The target is a DUF6881 domain-containing protein from Jatrophihabitans sp. GAS493.

Target sequence: MPIVPVHFIAHWHHDDPNDPIRIYEEVGDDRTELRKVEEFRDGTLARADSINDGPTSLTWEPMPDIVEIEDQPDFSVELISAEQFEATWTQASDPVL

Starting antibody Fv, with heavy (HC) and light (LC) chains each numbered sequentially: VH: EVQLQESGTELVKPGASVKISCKASGYTTSLVYDHWVKQRPEQGLEWIGYIYENYDTTKYNEKFKVKATLTADQSSSTAYMQLNSLTSEDSAVYFCKRYSYFRPPLEYWGQGTTLTVSS VL: DIELTQSPSSLSASLGGKVTITCKASQDIGGHFGWYQHKPGKGPRLLIHYTSRLTPGIPSRFRGSGSGRDYSFSISNLEGGDIATYYCLQARSGTTFGGGTKLEIK

Predicted starting complex, target first:
Amino acid sequence: MPIVPVHFIAHWHHDDPNDPIRIYEEVGDDRTELRKVEEFRDGTLARADSINDGPTSLTWEPMPDIVEIEDQPDFSVELISAEQFEATWTQASDPVL
Amino acid sequence: EVQLQESGTELVKPGASVKISCKASGYTTSLVYDHWVKQRPEQGLEWIGYIYENYDTTKYNEKFKVKATLTADQSSSTAYMQLNSLTSEDSAVYFCKRYSYFRPPLEYWGQGTTLTVSS
Amino acid sequence: DIELTQSPSSLSASLGGKVTITCKASQDIGGHFGWYQHKPGKGPRLLIHYTSRLTPGIPSRFRGSGSGRDYSFSISNLEGGDIATYYCLQARSGTTFGGGTKLEIK
């Protein structure tokens, strides 16, 4: 049976420009982090998958449940479609600097 | 930059208890798991357990389930490990490690706490 | 609980050479597997995570591979700075370290 990933945005509420404000997640049904995009307050995007990373990288431990993330005072979670995730993923690869 | 500061070196007597601290400095992140690791030269590294700082959810290596108690104070960003009924086998260096799901680098280590249990 | 059997317990190798260390898990760990370098007086240093991913800043002469229960780690072009003890670990359920491999370079 194919794995059907879950996609969501973890919105991280803080004032530090060095941490992302949104983390776009693609997570497998075994809670393996498959891909992510981090969005910073200045609009900068950083992404990672199992092959490529950069200023960010995937967790190697199973991800927390969405309920666990939502219970954090600094986080809220928004479920998104695979298409919404893919659009952001593609956007993160486009700037060449 | 996040740094983990462990409590200082301890010299204690057999049968006593000790509480080792691990304080994060920098700014506090959520979704943090604090792990504890025992290091003895001839025994290598042994994982003791972790605590999910926000809800005191713990998981222990079975070997340490009676010996160690993990707690945390989220407001001070400090994790604690209490070791009970100390014997010479507990003499070791103890490391805390913080794993953060959303803050690269994902893993931070303390400097180590040397515990000596003198007979 | 998951046990790791790491081999060998010690190695001696020459500068510029290559070494390989293996680790076998007591059950399938789904690739949640890493390799640490530990030098006396310092905290452990994560070299490889999720089986084969290099931690940022780690040179590509360090390599990891494996699947299921069977995992392997190699260091090519050995340098004096590679003298250390190396540990495999799993993170599928808690954390378990292998017994360690002391590497000496002659």

Every structure and binding outcome here is a computed prediction, not a measurement.

## Step 1: HC Y99F and Y101H

With HC Y99F and Y101H in place, the binder is predicted to match the baseline, which is the starting design. Both positions lie in CDR-H3. HC Tyr99 packs along the target's Thr59, Trp60 and Glu61, hydrogen bonding to Thr59 and the Trp60 backbone; phenylalanine lacks the hydroxyl and keeps only the Glu61 contact. HC His101 covers less of the target than tyrosine does but preserves the hydrogen bond to the Pro62 backbone. The lost contacts carry no apparent cost, and neither substitution is kept.

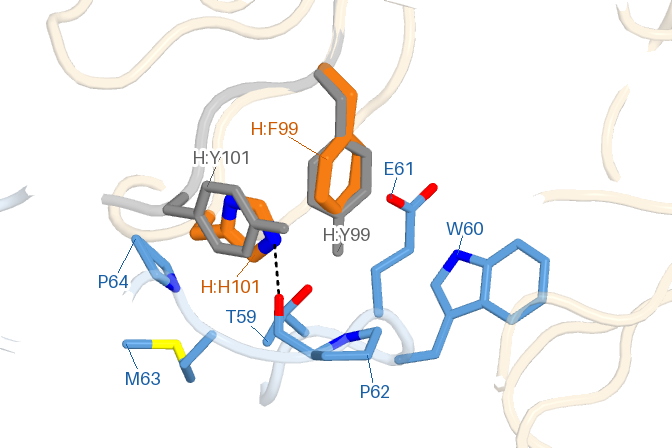
HC Y99F and Y101H beside target residues Thr59 to Pro64, with old side chains in gray, new ones in orange and the target in blue. Here and below, any dashes link polar atoms that lie close in one sampled model; the text counts only contacts that most of the models share.

## Step 2: HC Y99F and LC A91I

The HC Y99F, LC A91I variant's predicted binding parallels the baseline. HC Phe99 again gives up its hydrogen bonds, this time resting against the target's Thr59 and Glu61. In CDR-L3, LC Ile91 meets the same target residues as alanine, Trp60 and Glu61, so there seems to be room for a larger aliphatic group. The baseline stays.

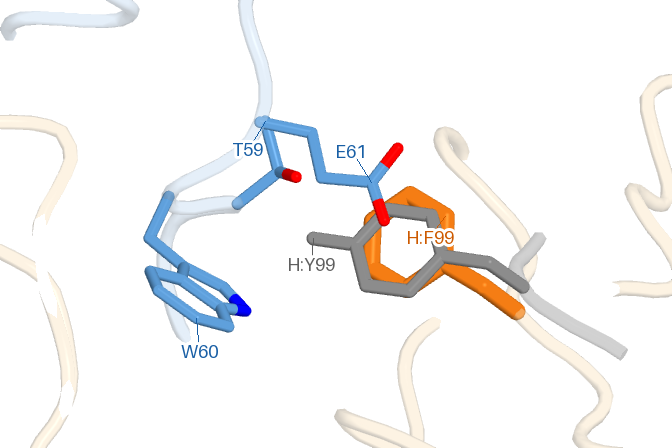
HC Y99F with the target's Thr59, Trp60 and Glu61.

## Step 3: HC S30A and L31V

The binder with HC S30A and L31V is expected to match the baseline. In CDR-H1, HC Ser30 lies against the target's Phe75, and HC Leu31 against Ile69, Gln72 and Phe75. Alanine only grazes the surface, and valine retains just Gln72. Elsewhere, HC His35 and Lys97 pick up the target's Glu61, and HC Phe102 reaches Glu25, perhaps offsetting the losses. The pair is set aside.

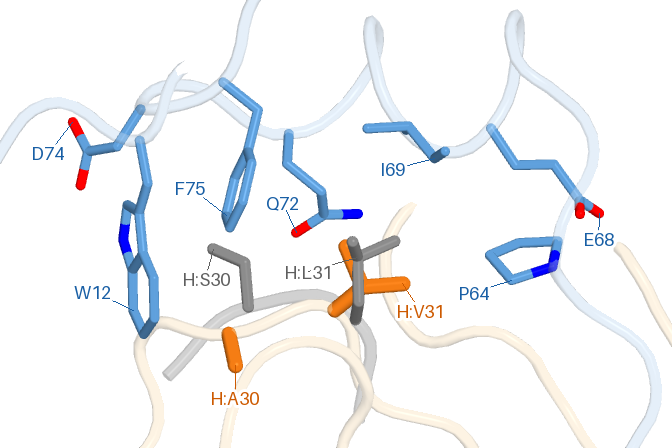
HC S30A and L31V among target residues including Trp12, Ile69, Gln72 and Phe75.

## Step 4: LC H32S

With LC H32S in place, modelled binding is level with the baseline. Serine at this CDR-L1 position loses histidine's packing against the target's Pro62 but still hydrogen bonds to the Trp60 backbone, while HC Tyr33 gains a contact with Pro64. A small polar group appears sufficient here, though it offers no advantage, so histidine remains.

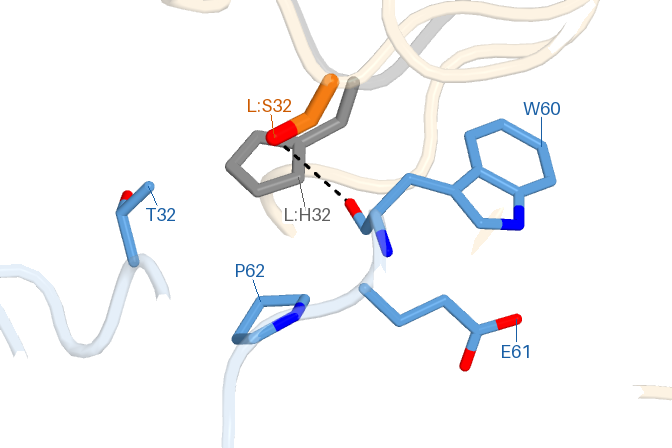
LC H32S near the target's Thr32, Trp60, Glu61 and Pro62.

## Step 5: HC T29S and LC A91V

The HC T29S, LC A91V variant is predicted to outperform the baseline. In CDR-H1, the change to serine removes a methyl group and the contact with the target's Trp12. LC Val91 presents more hydrophobic surface than alanine to the target's Trp60 and Glu61. HC Lys97 gains a salt bridge to Glu61, while HC Asn54 and Tyr101 lose packing on Gln72 and Pro62, respectively.

A snugger fit against Trp60 is plausible, but neither substitution is tested alone, and the same salt bridge appears in step 3 without a gain. Both substitutions enter the baseline.

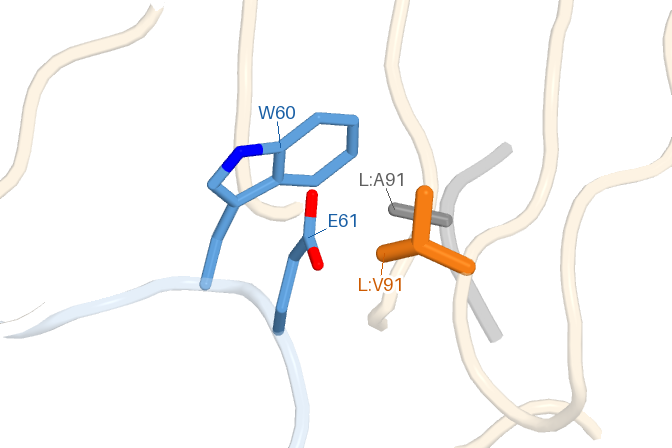
LC A91V against the target's Trp60 and Glu61.

## Step 6: HC L31R

The binder with HC L31R underperforms the baseline in the prediction. In the current model, HC Leu31 sits against the target's Pro64 and Gln72. Arginine leaves both and lies against Trp12 without forming a salt bridge. A long, charged side chain probably fits this part of CDR-H1 poorly, and leucine stays.

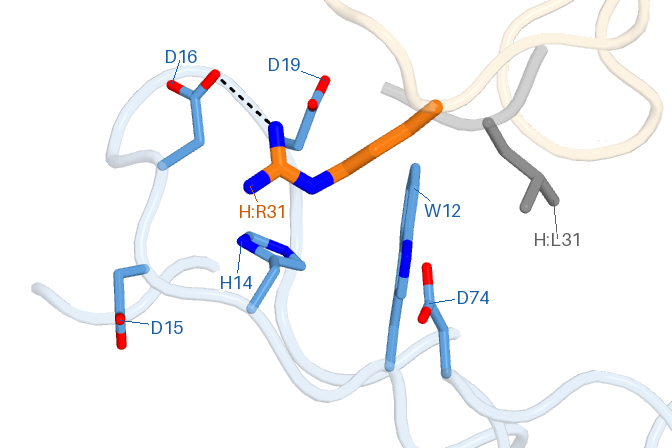
HC L31R, with the old binder overlaid on the new pose, near the target's Trp12, His14, Asp16, Asp19 and Asp74.

## Step 7: HC Y99F and LC H32Y

With HC Y99F and LC H32Y in place, the binder is expected to fall short of the baseline. HC Phe99 loses the target's Thr59 and Trp60. LC Tyr32 keeps histidine's hydrogen bond to the target's Thr32 and packs along Trp60 to Pro62, but drops the bond to the Trp60 backbone. HC Phe102 also loses Met63.

Since Y99F is tolerated in earlier pairings, suspicion falls on the lost backbone bond, which both histidine and serine make, although this pair cannot settle the question. Neither substitution is kept.

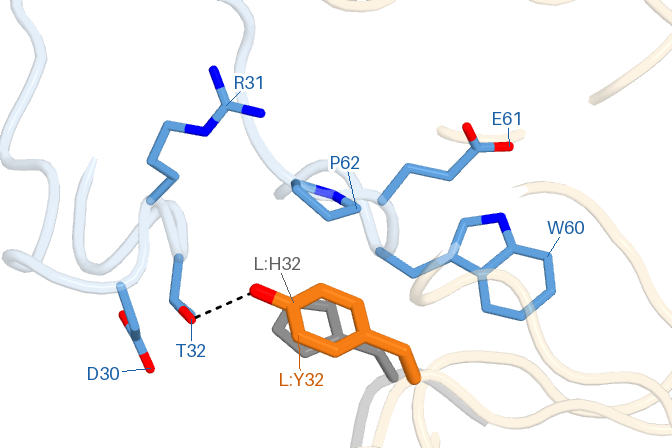
LC H32Y with the target's Asp30 to Thr32 and Trp60 to Pro62.

## Step 8: HC Y101F

The HC Y101F variant's computed binding parallels the baseline. Phenylalanine keeps the packing on the target's Thr59, Glu61, Met63 and Pro64 but cannot hydrogen bond to the Pro62 backbone. Meanwhile, HC Tyr99 regains its bond to the Trp60 backbone. The ring at HC 101 seems to matter more than the hydroxyl. Tyrosine is retained.

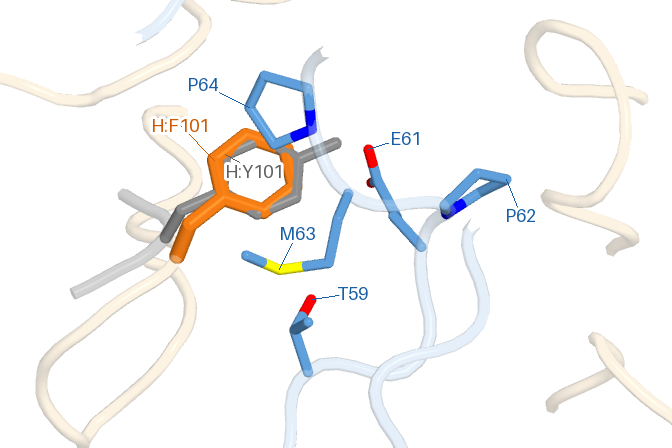
HC Y101F beside the target's Thr59 and Glu61 to Pro64.

## Step 9: HC Y52I and LC G31K

The binder with HC Y52I and LC G31K is predicted to outbind the baseline by a wide margin. In CDR-H2, HC Tyr52 packs against the target's Glu68 and Gln72 and hydrogen bonds to the latter; isoleucine only brushes them. In CDR-L1, LC Lys31 reaches the target's Thr32, where glycine has no stable contact.

CDR-H3 adjusts as well. HC Tyr101 gains contacts with the Glu61 backbone and Pro62, and HC Arg103 with Trp12, while contacts with Thr59, Met63 and Pro20 are lost. Removing a bulky ring may let the loops settle, and lysine may suit this acidic target, but the contacts do not explain so large a gain or show which substitution drives it. Both are carried forward.

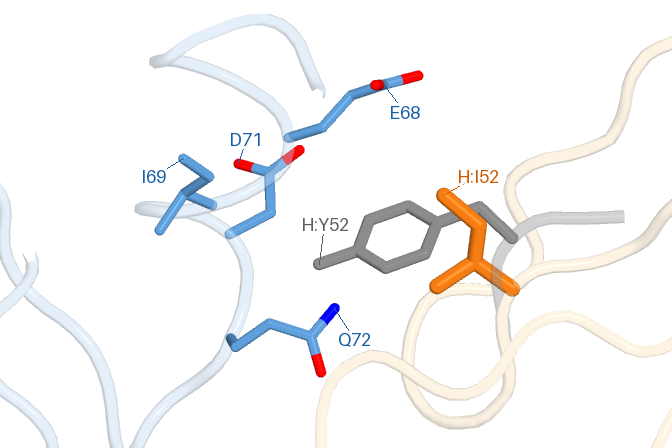
HC Y52I near the target's Glu68, Ile69, Asp71 and Gln72.

## Step 10: HC L31A

With HC L31A in place, the binder outperforms the baseline in the model. HC Leu31 packs on the target's Gln72 and bonds to it through the backbone, whereas alanine rests on Phe75. Its neighbors engage too: HC Ser29 meets Trp12, and HC Ser30 packs on Pro73 and forms a backbone hydrogen bond to Asp74. HC Tyr101 lets go of Thr59 and Glu61.

The small side chain likely lets CDR-H1 lie closer to the target. That fits arginine's poor showing, and valine, tried alongside S30A, may not be small enough. L31A joins the baseline.

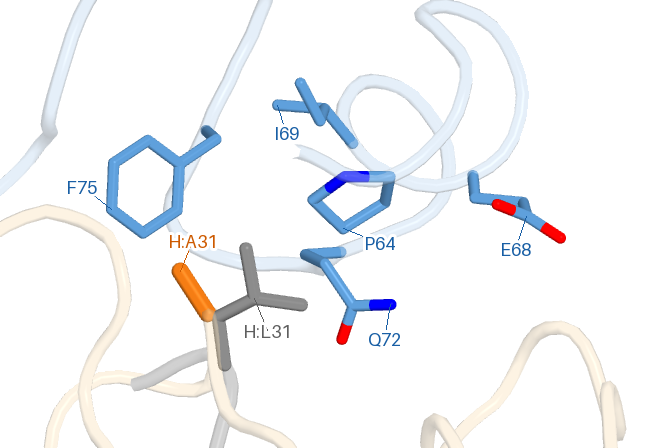
HC L31A among the target's Pro64, Glu68, Ile69, Gln72 and Phe75.

## Step 11: LC Y50W

The LC Y50W variant's predicted binding is on a par with the baseline. In CDR-L2, tyrosine covers the target's Ser50, Leu58 and Trp60. Tryptophan trades Ser50 for Thr59 and adds a hydrogen bond to the Leu58 backbone. Either aromatic ring appears to serve, and tyrosine stays.

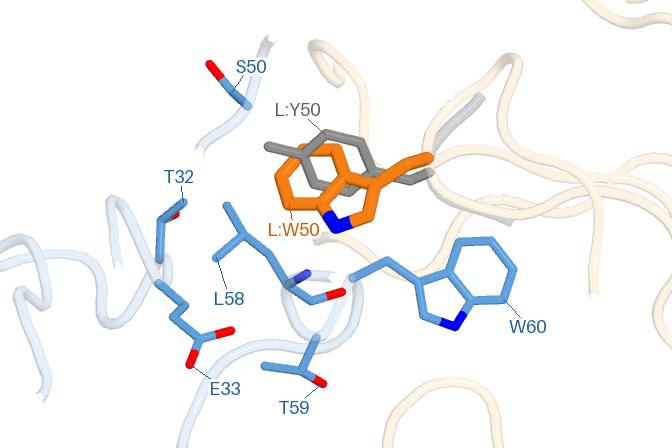
LC Y50W with target residues including Ser50, Leu58, Thr59 and Trp60.

## Step 12: HC Y33S and Y99L

The binder with HC Y33S and Y99L is expected to underperform the baseline badly. HC Tyr33, in CDR-H1, packs on the target's Glu61 and Pro64 and hydrogen bonds to the Pro62 backbone, while HC Tyr99 holds Thr59 to Glu61. Neither replacement keeps a stable contact.

The pose shifts, breaking HC His35's bond to Glu61 and HC Ser30's hold on Pro73 and Asp74. New contacts with the target's Trp12, Asn18 and Pro73 do not compensate. The rings probably anchor this stretch together, and both are retained.

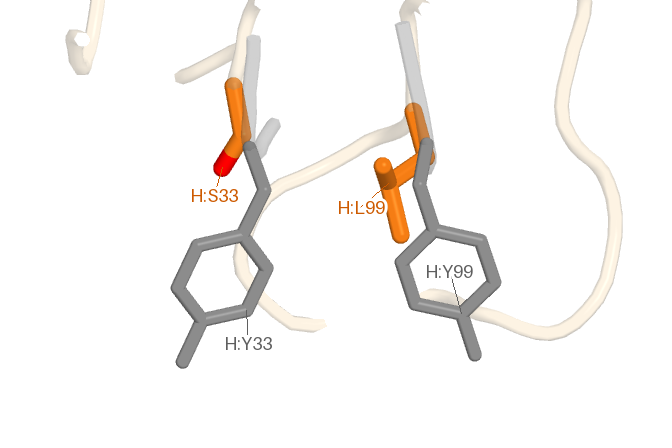
HC Y33S and Y99L, with the old binder overlaid on the new pose and no target residue near enough to draw.

## Step 13: HC A31L and R103Q

With HC A31L and R103Q in place, predicted binding falls far below the baseline. In CDR-H3, HC Arg103 packs on the target's Trp12 and forms a salt bridge with Asp19; neutral glutamine merely grazes Asp19. Restoring HC Leu31 swaps Phe75 for Gln72, and HC Ser30 loses Pro73 and Asp74, while HC Tyr33 loses its Glu61 packing. Step 10 already shows a cost for leucine, and the missing charge pair probably adds to it. The baseline is unchanged.

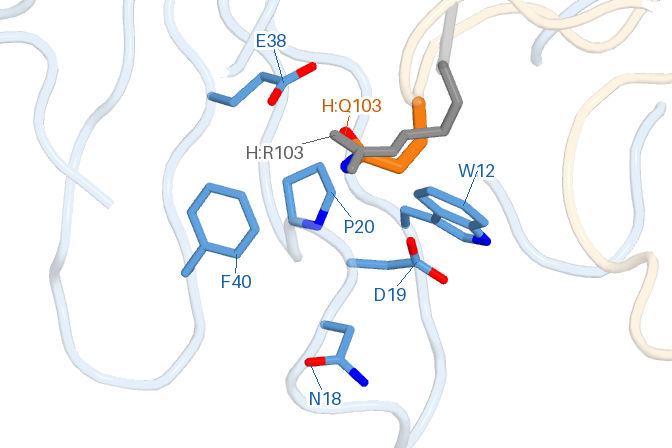
HC R103Q near target residues including Trp12, Asn18, Asp19 and Pro20.

## Step 14: HC Y33S and Y101D

The HC Y33S, Y101D variant's modelled binding is far weaker than the baseline's. HC Ser33 again makes no lasting contact. HC Asp101 keeps the target's Pro64 but loses Met63 and Ile69, and places a negative charge near Glu61, where repulsion is likely. CDR-H1 loses Pro73 and Asp74, and new CDR-H3 hydrogen bonds to the target's Lys36 and Asn18 do not make up the difference. Either substitution could account for the drop, and neither is kept.

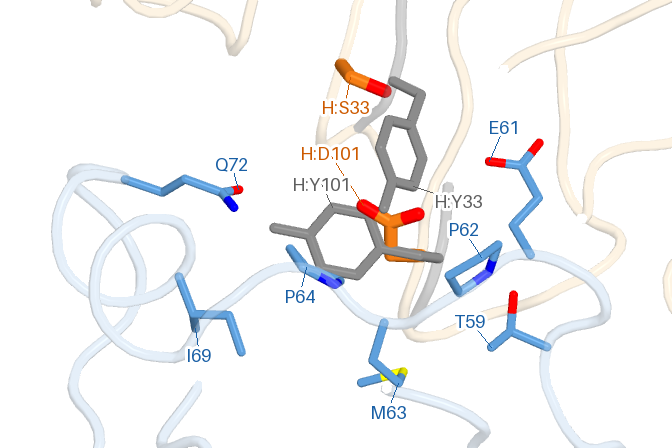
HC Y33S and Y101D with target residues including Glu61, Met63, Pro64 and Ile69.

## Step 15: LC L89F

The binder with LC L89F is predicted to underperform the baseline severely. At the base of CDR-L3, both leucine and phenylalanine pack on the target's Trp60, and the only contact lost is between HC Tyr101 and Ile69. That hardly explains the size of the drop, though a rigid ring may crowd the space around Trp60. Leucine stays.

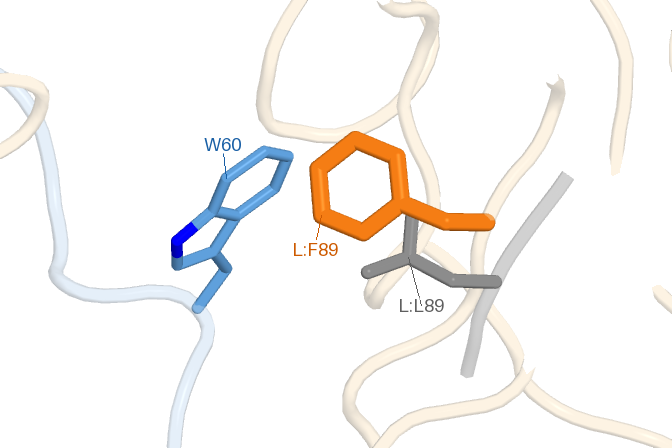
LC L89F against the target's Trp60.

## The resulting design

The best design comes from step 10 and carries HC T29S, L31A and Y52I with LC G31K and A91V. It has a confidently modelled interface and is predicted to bind far better than the starting antibody.

Final sequence: VH: EVQLQESGTELVKPGASVKISCKASGYTSSAVYDHWVKQRPEQGLEWIGYIIENYDTTKYNEKFKVKATLTADQSSSTAYMQLNSLTSEDSAVYFCKRYSYFRPPLEYWGQGTTLTVSS VL: DIELTQSPSSLSASLGGKVTITCKASQDIGKHFGWYQHKPGKGPRLLIHYTSRLTPGIPSRFRGSGSGRDYSFSISNLEGGDIATYYCLQVRSGTTFGGGTKLEIK

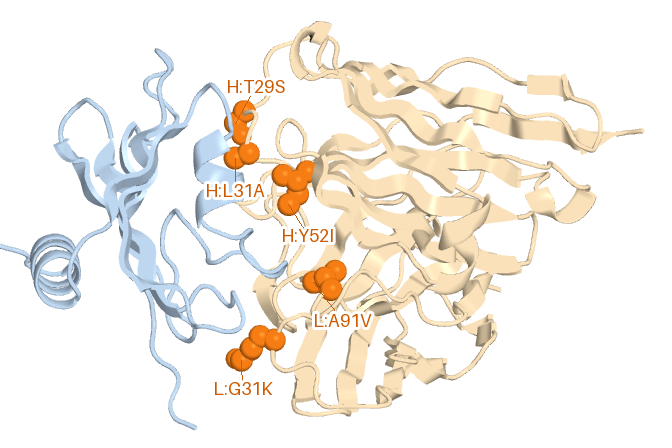
The whole final complex, with the target in pale blue, the binder in pale orange and side chains that differ from the start as orange spheres.

## What this target wants

The predictions favor a binder built around the target's Thr59 to Pro64 stretch. LC Leu46, His49, Tyr50, Leu89 and Val91 enclose Trp60, with an aromatic ring suiting LC 50 and aliphatic side chains suiting LC 89 and 91. A modest hydrogen bonder at LC 32 holds the Trp60 backbone. Rings at HC 33, 99 and 101 cover the same stretch, and the hydroxyls at 99 and 101 appear dispensable. HC Phe102 fills a mostly hydrophobic patch that includes the target's Ile23, Met63, Ile69 and Phe75.

Near the target's Gln72 to Phe75, the models prefer a compact CDR-H1, especially alanine at HC 31. Isoleucine at HC 52 and lysine at LC 31 are favored as a pair. Positive charges meet the target's acids: HC Lys97 pairs with Glu61, HC Arg103 with Asp19, LC Arg53 with Asp53 and LC Arg92 with Asp30.

The predictions argue most directly against long side chains at HC 31 and phenylalanine at LC 89. From paired substitutions, they also caution against stripping the heavy-chain rings, neutralizing HC Arg103, putting tyrosine at LC 32 or placing an acid beside the target's Glu61.